# Nanobody replacements against putative repressor LexA

The target is the putative repressor LexA from Ligilactobacillus equi.

Target sequence: MDYAEHVKSSVAKYLAKHLAESNMTINAMAKDMNAKGYLIRPTTLANYFNGATMVPGSNALMIADYCGTSVDELLGAYVE

Starting nanobody, numbered sequentially along the chain: QVKLEESGGGLVQAGGSLRLSCAASERTSNILAMAWFRQAPGAEREFVAVIIWNNGVAYYADSVKGRFTISRDNAKVTVYLQMNNLKREDTAVYFCAVLLRDSVLTRPESYDYWGQGTQVTVSS

Computed backbone of the complex, before any changes:
């Protein structure tokens, strides 16, 4: 398994799902995160959405906490 | 300006399959996502599926999850919808749409360009 590509794909997929379910744009999610003390730049979040960059562990924890999910679900720990 | 042309619609028996295609014009450059919506007579356009153009990540409406698959061919600037195990309630005009900017993925109002639609009719 290519763990880096797996994690990038899993995070991108989770973000697409979250944005769709919450009726948010990427920019709106970043703004809401920052307003609640989850410091993230909109461009950083956009890069994760596009699968362009690897999420560092601190951002994985922050995003999972904001979304109300586990790091395991965000990173795709339960693969087939 | 982006021009979209859908194809692949038709009449099919319940349980059958169809594959829709939608080709975008060569003038398209900064596609963020492409999506399929559908509209039954007298209803509002309903989200079906979206694919994020850059990475191929897909998201589906609950009503089609597990039966429909969205995919893309970057070189042909074409999106596909494979529809399996079709049901009578899937009968609708299917529209493809292009998203060029950061917007809500499931809302028709977010999409910048639309095809004319292709009819899918599922019998009995």
């Amino acid at each position: 398994m290519d763990y880096a590509e797996h994690v990038k794909s899993s995070v991108a997929k989770y973000l697409a799902k979250h944005l769709a379910e919450s009726n948010m744009t990427i920019n709106a999610m970043a703004k809401d995160m920052n307003a609640k003390g989850y410091l993230i730049r909109p461009t950083t979040l956009a890069n994760y959405f596009n699968g362009a960059t690897m999420v560092p562990g601190s951002n994985a924890l922050m995003i999972a906490d904001y979304c109300g999910t586990s790091v395991d679900e965000l990173l795709g720990a339960y693969v087939e | 300006q982006v021009k979209l042309e859908e194809s692949g619609g038709g009449l099919v028996q319940a349980g059958g399959s169809l594959r829709l295609s939608c080709a975008a014009s060569e003038r398209t450059s900064n596609i963020l996502a492409m999506a399929w919506f559908r509209q039954a007579p007298g209803a509002e356009r309903e989200f079906v599926a979206v694919i994020i153009w850059n990475n191929g990540v897909a998201y589906y409406a609950d009503s089609v999850k597990g039966r429909f698959t969205i995919s893309r061919d970057n070189a042909k600037v074409t999106v596909y919808l494979q529809m399996n195990n079709l049901k009578r309630e899937d009968t609708a005009v299917y529209f493809c749409a292009v998203l060029l900017r950061d917007s809500v993925l499931t809302r028709p109002e977010s999409y910048d360009y639309w095809g004319q639609g292709t009819q899918v009719t599922v019998s009995s």

All structures and binding effects described here are predicted by computation and have not been measured.

## CDR3 and its neighbors

Against the starting design, Y59N+D102E+S103E is predicted to diminish binding greatly. In the starting design, Y59 in CDR2 lies against target K17 and A20. In CDR3, D102 rests on target T25 and I26 and hydrogen-bonds to the backbone of I26 and N27, while S103 only grazes T25. The candidate cannot be placed reliably on the target, and the replacements cannot be judged separately.

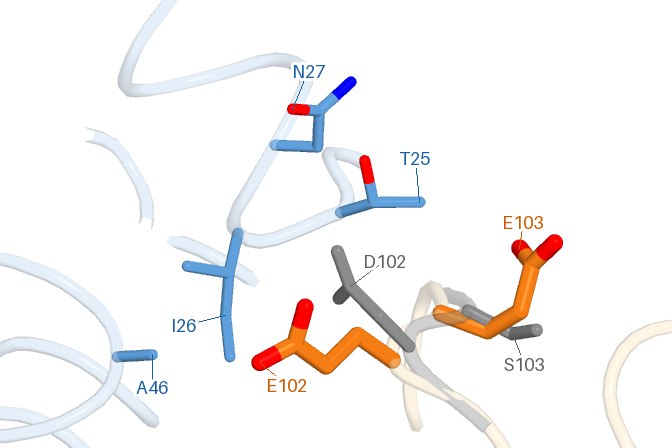
D102E and S103E, overlaid on the starting pose near target T25, I26 and N27, with old side chains gray, new ones orange and target residues blue. The close-ups each come from a single predicted structure, whose polar contacts are dashed; a bond that most other predictions lack is treated as absent in the text.

With S103G alone, predicted binding is stronger, and this candidate becomes the incumbent. The serine brushes target T25, and the glycine makes similarly faint contact with M24 and T25. Since contacts change so little, the benefit may come from glycine's small size or backbone freedom beside binder D102.

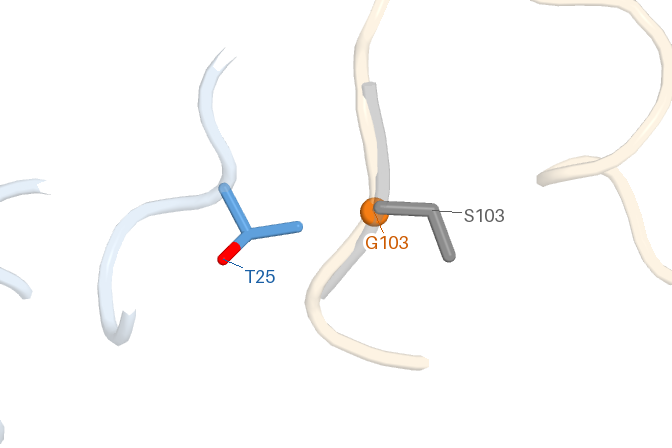
S103G beside target T25.

L99M, also in CDR3, is predicted to boost binding and is carried forward. Neither leucine nor methionine keeps contact with the target, but binder N54 in CDR2 gains a hydrogen bond to target N50. The effect is presumably indirect, perhaps through the way the loops settle together.

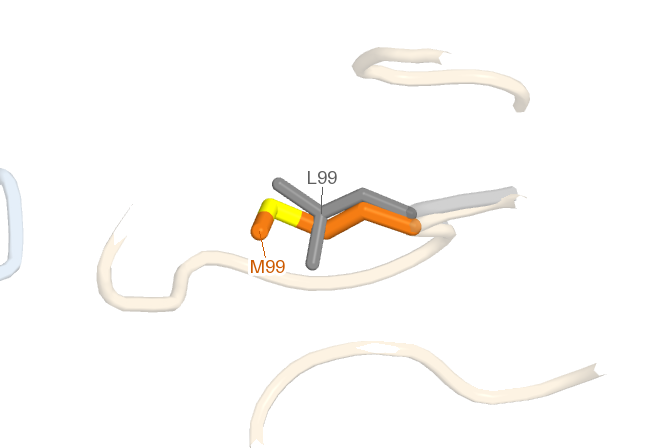
L99M, with no target residue near enough to be shown.

For N55G+Y59F+D102G, predicted binding is much weaker, and no dependable pose emerges. The glycines remove the side chains of N55, which hydrogen-bonds to the backbone of target F49 and N50, and of D102, which in the incumbent bonds to the N27 side chain as well as the target backbone. Y59 also loses its hydroxyl. Any of these losses could contribute.

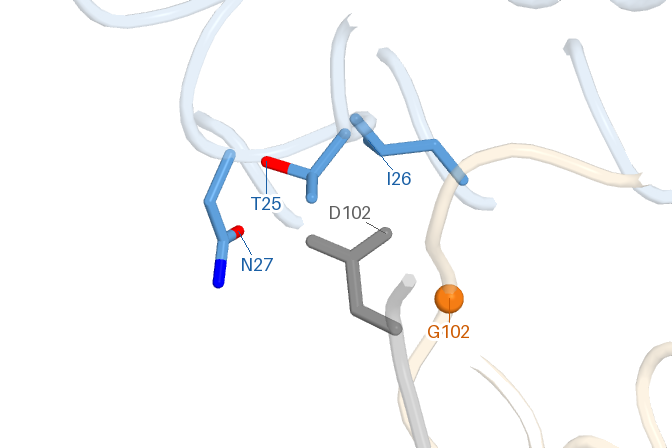
D102G near target T25, I26 and N27.

## CDR1 and CDR2 around target F49 and N50

I52L in CDR2 is predicted to diminish binding sharply. Leucine lies against target F49 just as isoleucine does, but the hydrogen bond from binder N54 to target N50 disappears. The two side chains are equal in size and differ in branching, which suggests that shape matters here, possibly for positioning the rest of the loop.

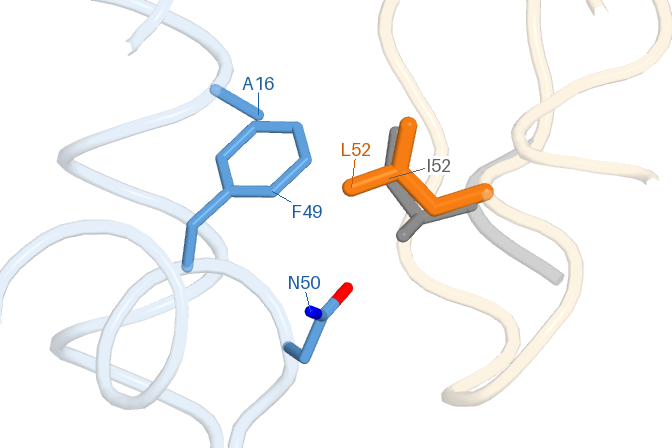
I52L among target A16, F49 and N50.

Predicted binding is also much weaker with L32I+N54S+N55F. Position 32 in CDR1 has only marginal contact before and after, and S54 still hydrogen-bonds to target N50, now through the target backbone. F55 gives up the asparagine's bonds to the backbone of target F49 and N50 and leans on E5, K8, S9 and G51 instead. Binder D102 loses its bond to the target N27 side chain. The added aromatic contact apparently does not make up for the losses, though no single replacement can be blamed.

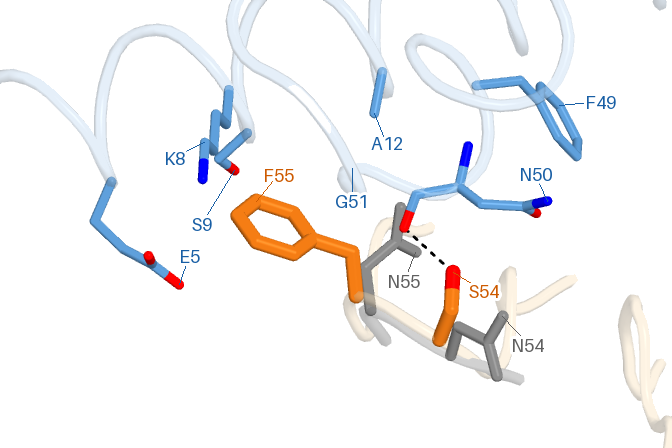
N55F and N54S near target E5, K8, S9, F49, N50 and G51.

N54R+D102G+G103S is predicted to diminish binding severely, leaving the nanobody without a well-defined position on the target. The candidate removes the D102 carboxylate, restores serine beside it, and replaces the asparagine that bonds to target N50, so several explanations remain open.

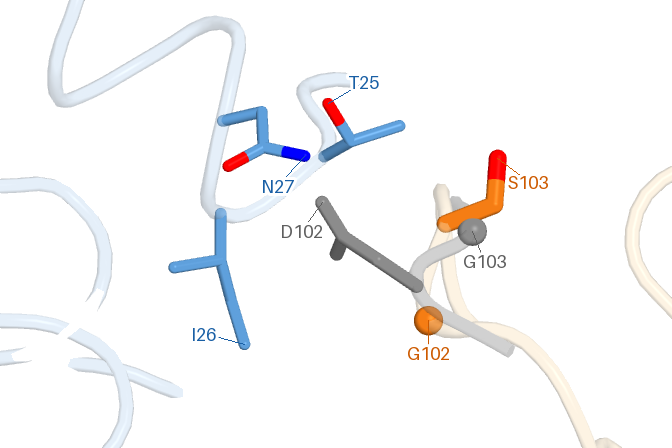
D102G and G103S, overlaid on the incumbent's pose near target T25, I26 and N27.

N54R by itself leaves predicted binding about the same, and the incumbent stays. Arginine trades the hydrogen bond to target N50 for contact along N50 and A52, while binder D102 loses its bond to the N27 side chain. The gains and losses may roughly cancel. This result points toward the CDR3 replacements as the source of the previous candidate's decline.

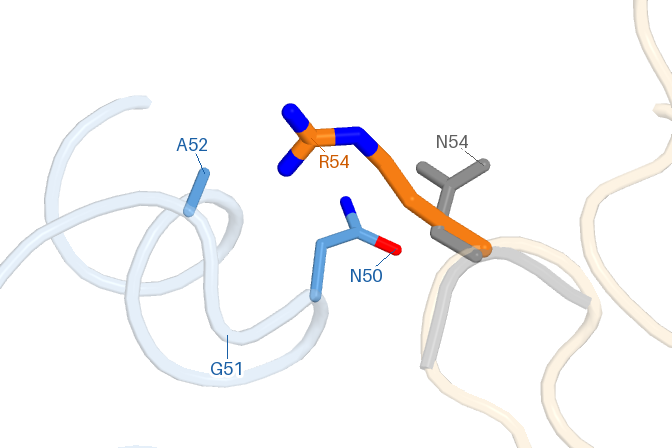
N54R beside target N50, G51 and A52.

## Contacts along target K17 to N27

With Y59M+D102N+T106N, predicted binding is far weaker. In the incumbent, binder Y59 and T106 both touch target A20, and D102 holds the backbone of I26 and N27. The candidate alters both patches at once and yields no trustworthy pose from which to read new contacts.

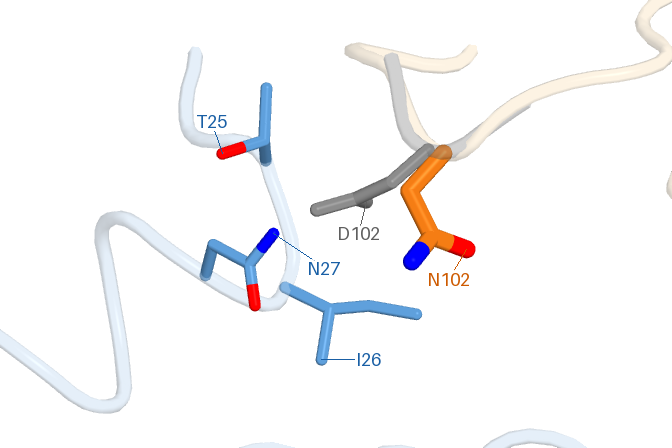
D102N, overlaid on the incumbent's pose near target T25, I26 and N27.

The reversion G103S is predicted to diminish binding. Serine skims target M24 and T25 much as glycine does, but neighboring binder D102 loses its bond to the N27 side chain. This agrees with the earlier gain from glycine and suggests that position 103 acts through the loop's fit more than through its own contacts.

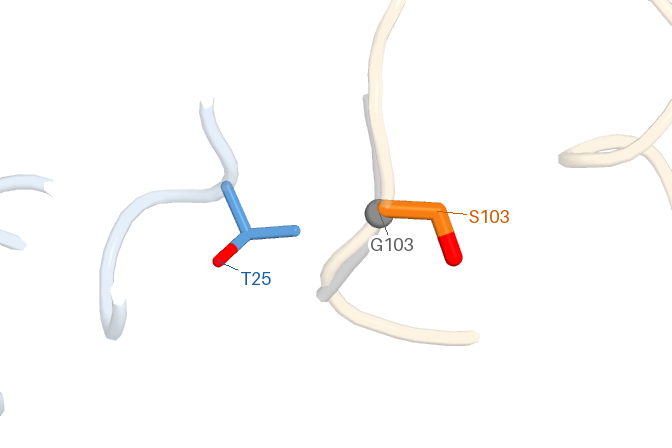
G103S beside target T25.

V104S in CDR3 makes predicted binding weaker. Valine rests against target N23 and M24, whereas the smaller, polar serine reaches only N23. Binder L105 gains contact with target A20 and binder T106 gains a hydrogen bond to N23, but D102 again loses the N27 side chain. Valine's nonpolar bulk seems to be worth more than the new contacts.

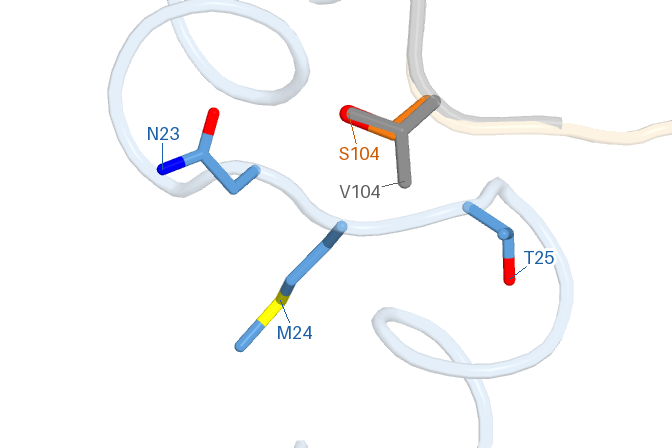
V104S near target N23, M24 and T25.

## The F49 patch and the T25 to N27 segment

I52P is predicted to diminish binding greatly, and the model finds no convincing placement for the candidate. Proline removes the branched side chain that meets target F49, constrains the backbone and lacks an amide hydrogen. Together with the leucine result, this suggests that CDR2 depends on isoleucine's particular shape.

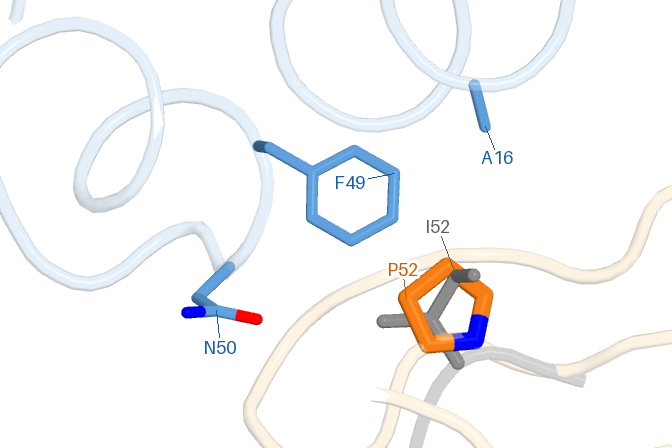
I52P among target A16, F49 and N50.

Predicted binding is much weaker with D102Q, which also has no reliable pose. The aspartate bonds to the backbone of target I26 and N27 at the start of a helix, where exposed amide groups generally welcome a negative charge. Glutamine is both neutral and longer, so it probably suits neither the electrostatics nor the spacing.

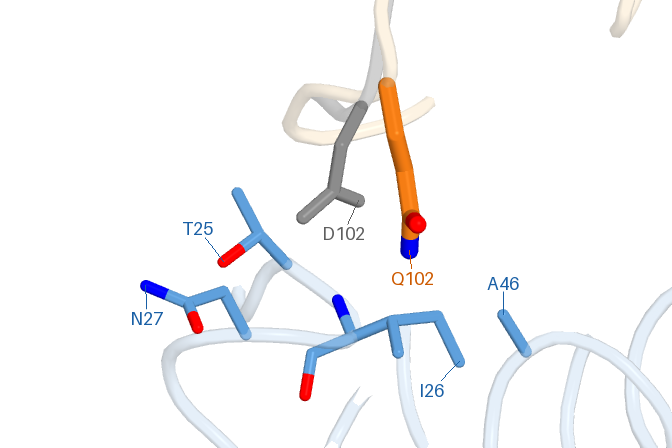
D102Q near target T25, I26 and N27.

G103F is predicted to diminish binding drastically. Glycine's light contact with target M24 and T25 gives way to a complex that cannot be modelled with confidence. As even serine does less well than glycine here, a phenyl ring plausibly crowds the loop or prevents the conformation it needs.

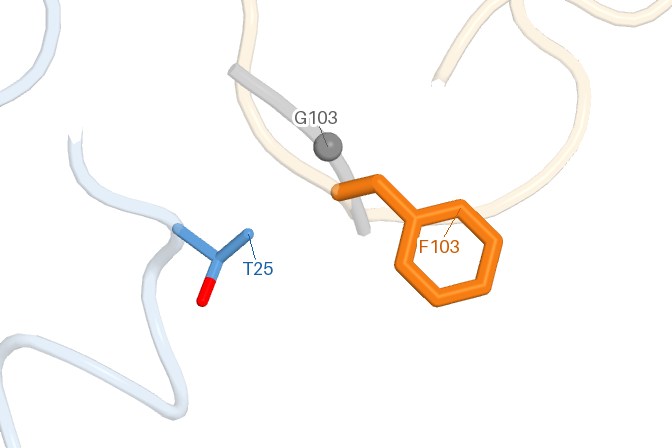
G103F beside target T25.

For L32I+A33V+N54R, predicted binding is stronger, and all three replacements enter the incumbent. In CDR1, I32 remains at the fringe of target F49, while V33 reaches that ring, which alanine does not steadily touch. R54 lies along target N50 and A52 and hydrogen-bonds to the backbone of N50 and G51. Binder I52 adds contact with N50, although D102 loses its bond to the N27 side chain.

Fuller nonpolar cover of F49 is an appealing explanation, since N54R alone makes little difference. However, neither CDR1 replacement is tested alone, and arginine makes backbone bonds here that it lacks on its own, so the credit belongs to the combination.

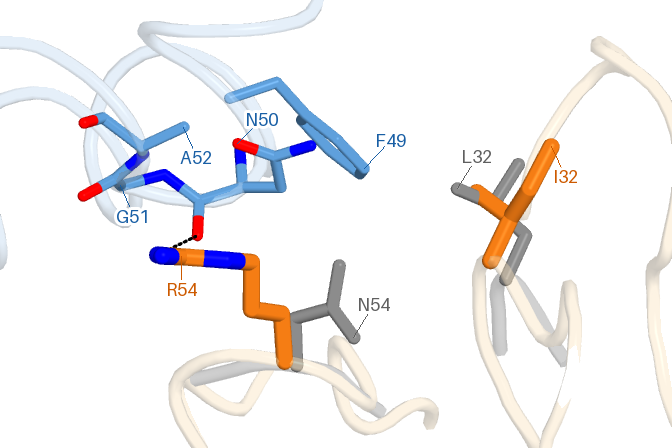
N54R and L32I near target F49, N50, G51 and A52.

D102N is predicted to diminish binding relative to this incumbent. Asparagine keeps the contact and backbone bond with target I26 and bonds to the N27 side chain, but loses the N27 backbone bond and the contact with T25. It has nearly the shape of aspartate, so the decline suggests that the charged carboxylate matters. Retaining the length may explain why the cost is smaller than with glutamine.

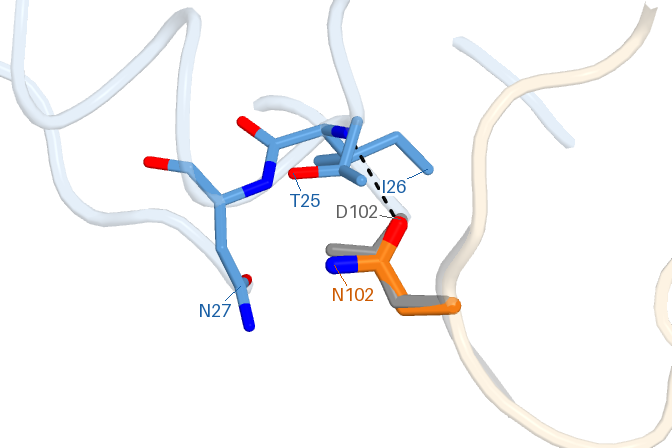
D102N near target T25, I26 and N27.

## The whole interface

The best design carries L32I+A33V+N54R+L99M+S103G. Its predicted binding is much stronger than that of the starting nanobody, and its interface is modelled with confidence.

Final sequence: QVKLEESGGGLVQAGGSLRLSCAASERTSNIIVMAWFRQAPGAEREFVAVIIWRNGVAYYADSVKGRFTISRDNAKVTVYLQMNNLKREDTAVYFCAVMLRDGVLTRPESYDYWGQGTQVTVSS

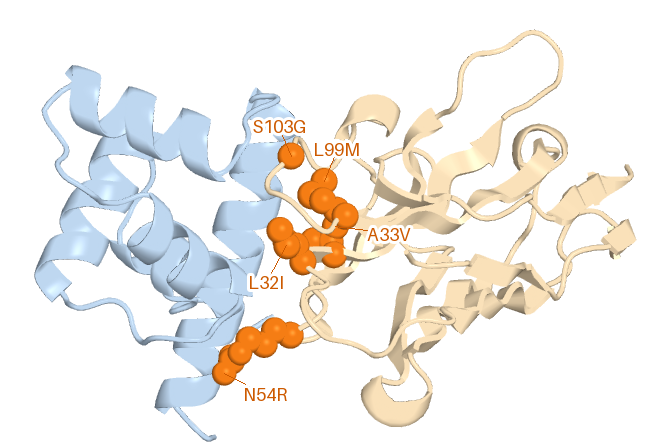
The final complex, with the target pale blue, the binder pale orange and side chains that differ from the start shown as orange spheres.

The predictions favor a binder that covers target F49 with nonpolar side chains and hydrogen-bonds to exposed backbone. Binder V33, I52 and L105 surround F49, with isoleucine clearly preferred to leucine or proline at 52. Polar N55 and R54 engage the backbone from target F49 to G51, though arginine helps only as part of a combination, if at all. Binder V57, Y59, L105 and T106 line the target helix from A12 to A20, but their individual importance is untested.

In CDR3, the predictions favor a short, negatively charged aspartate at 102 facing the backbone of target I26 and N27, glycine at 103, and nonpolar valine at 104 against target N23 and M24. Methionine at 99 is favored despite making no steady contact. They argue against neutralizing position 102, adding bulk at 103, putting a small polar residue at 104, or reshaping position 52.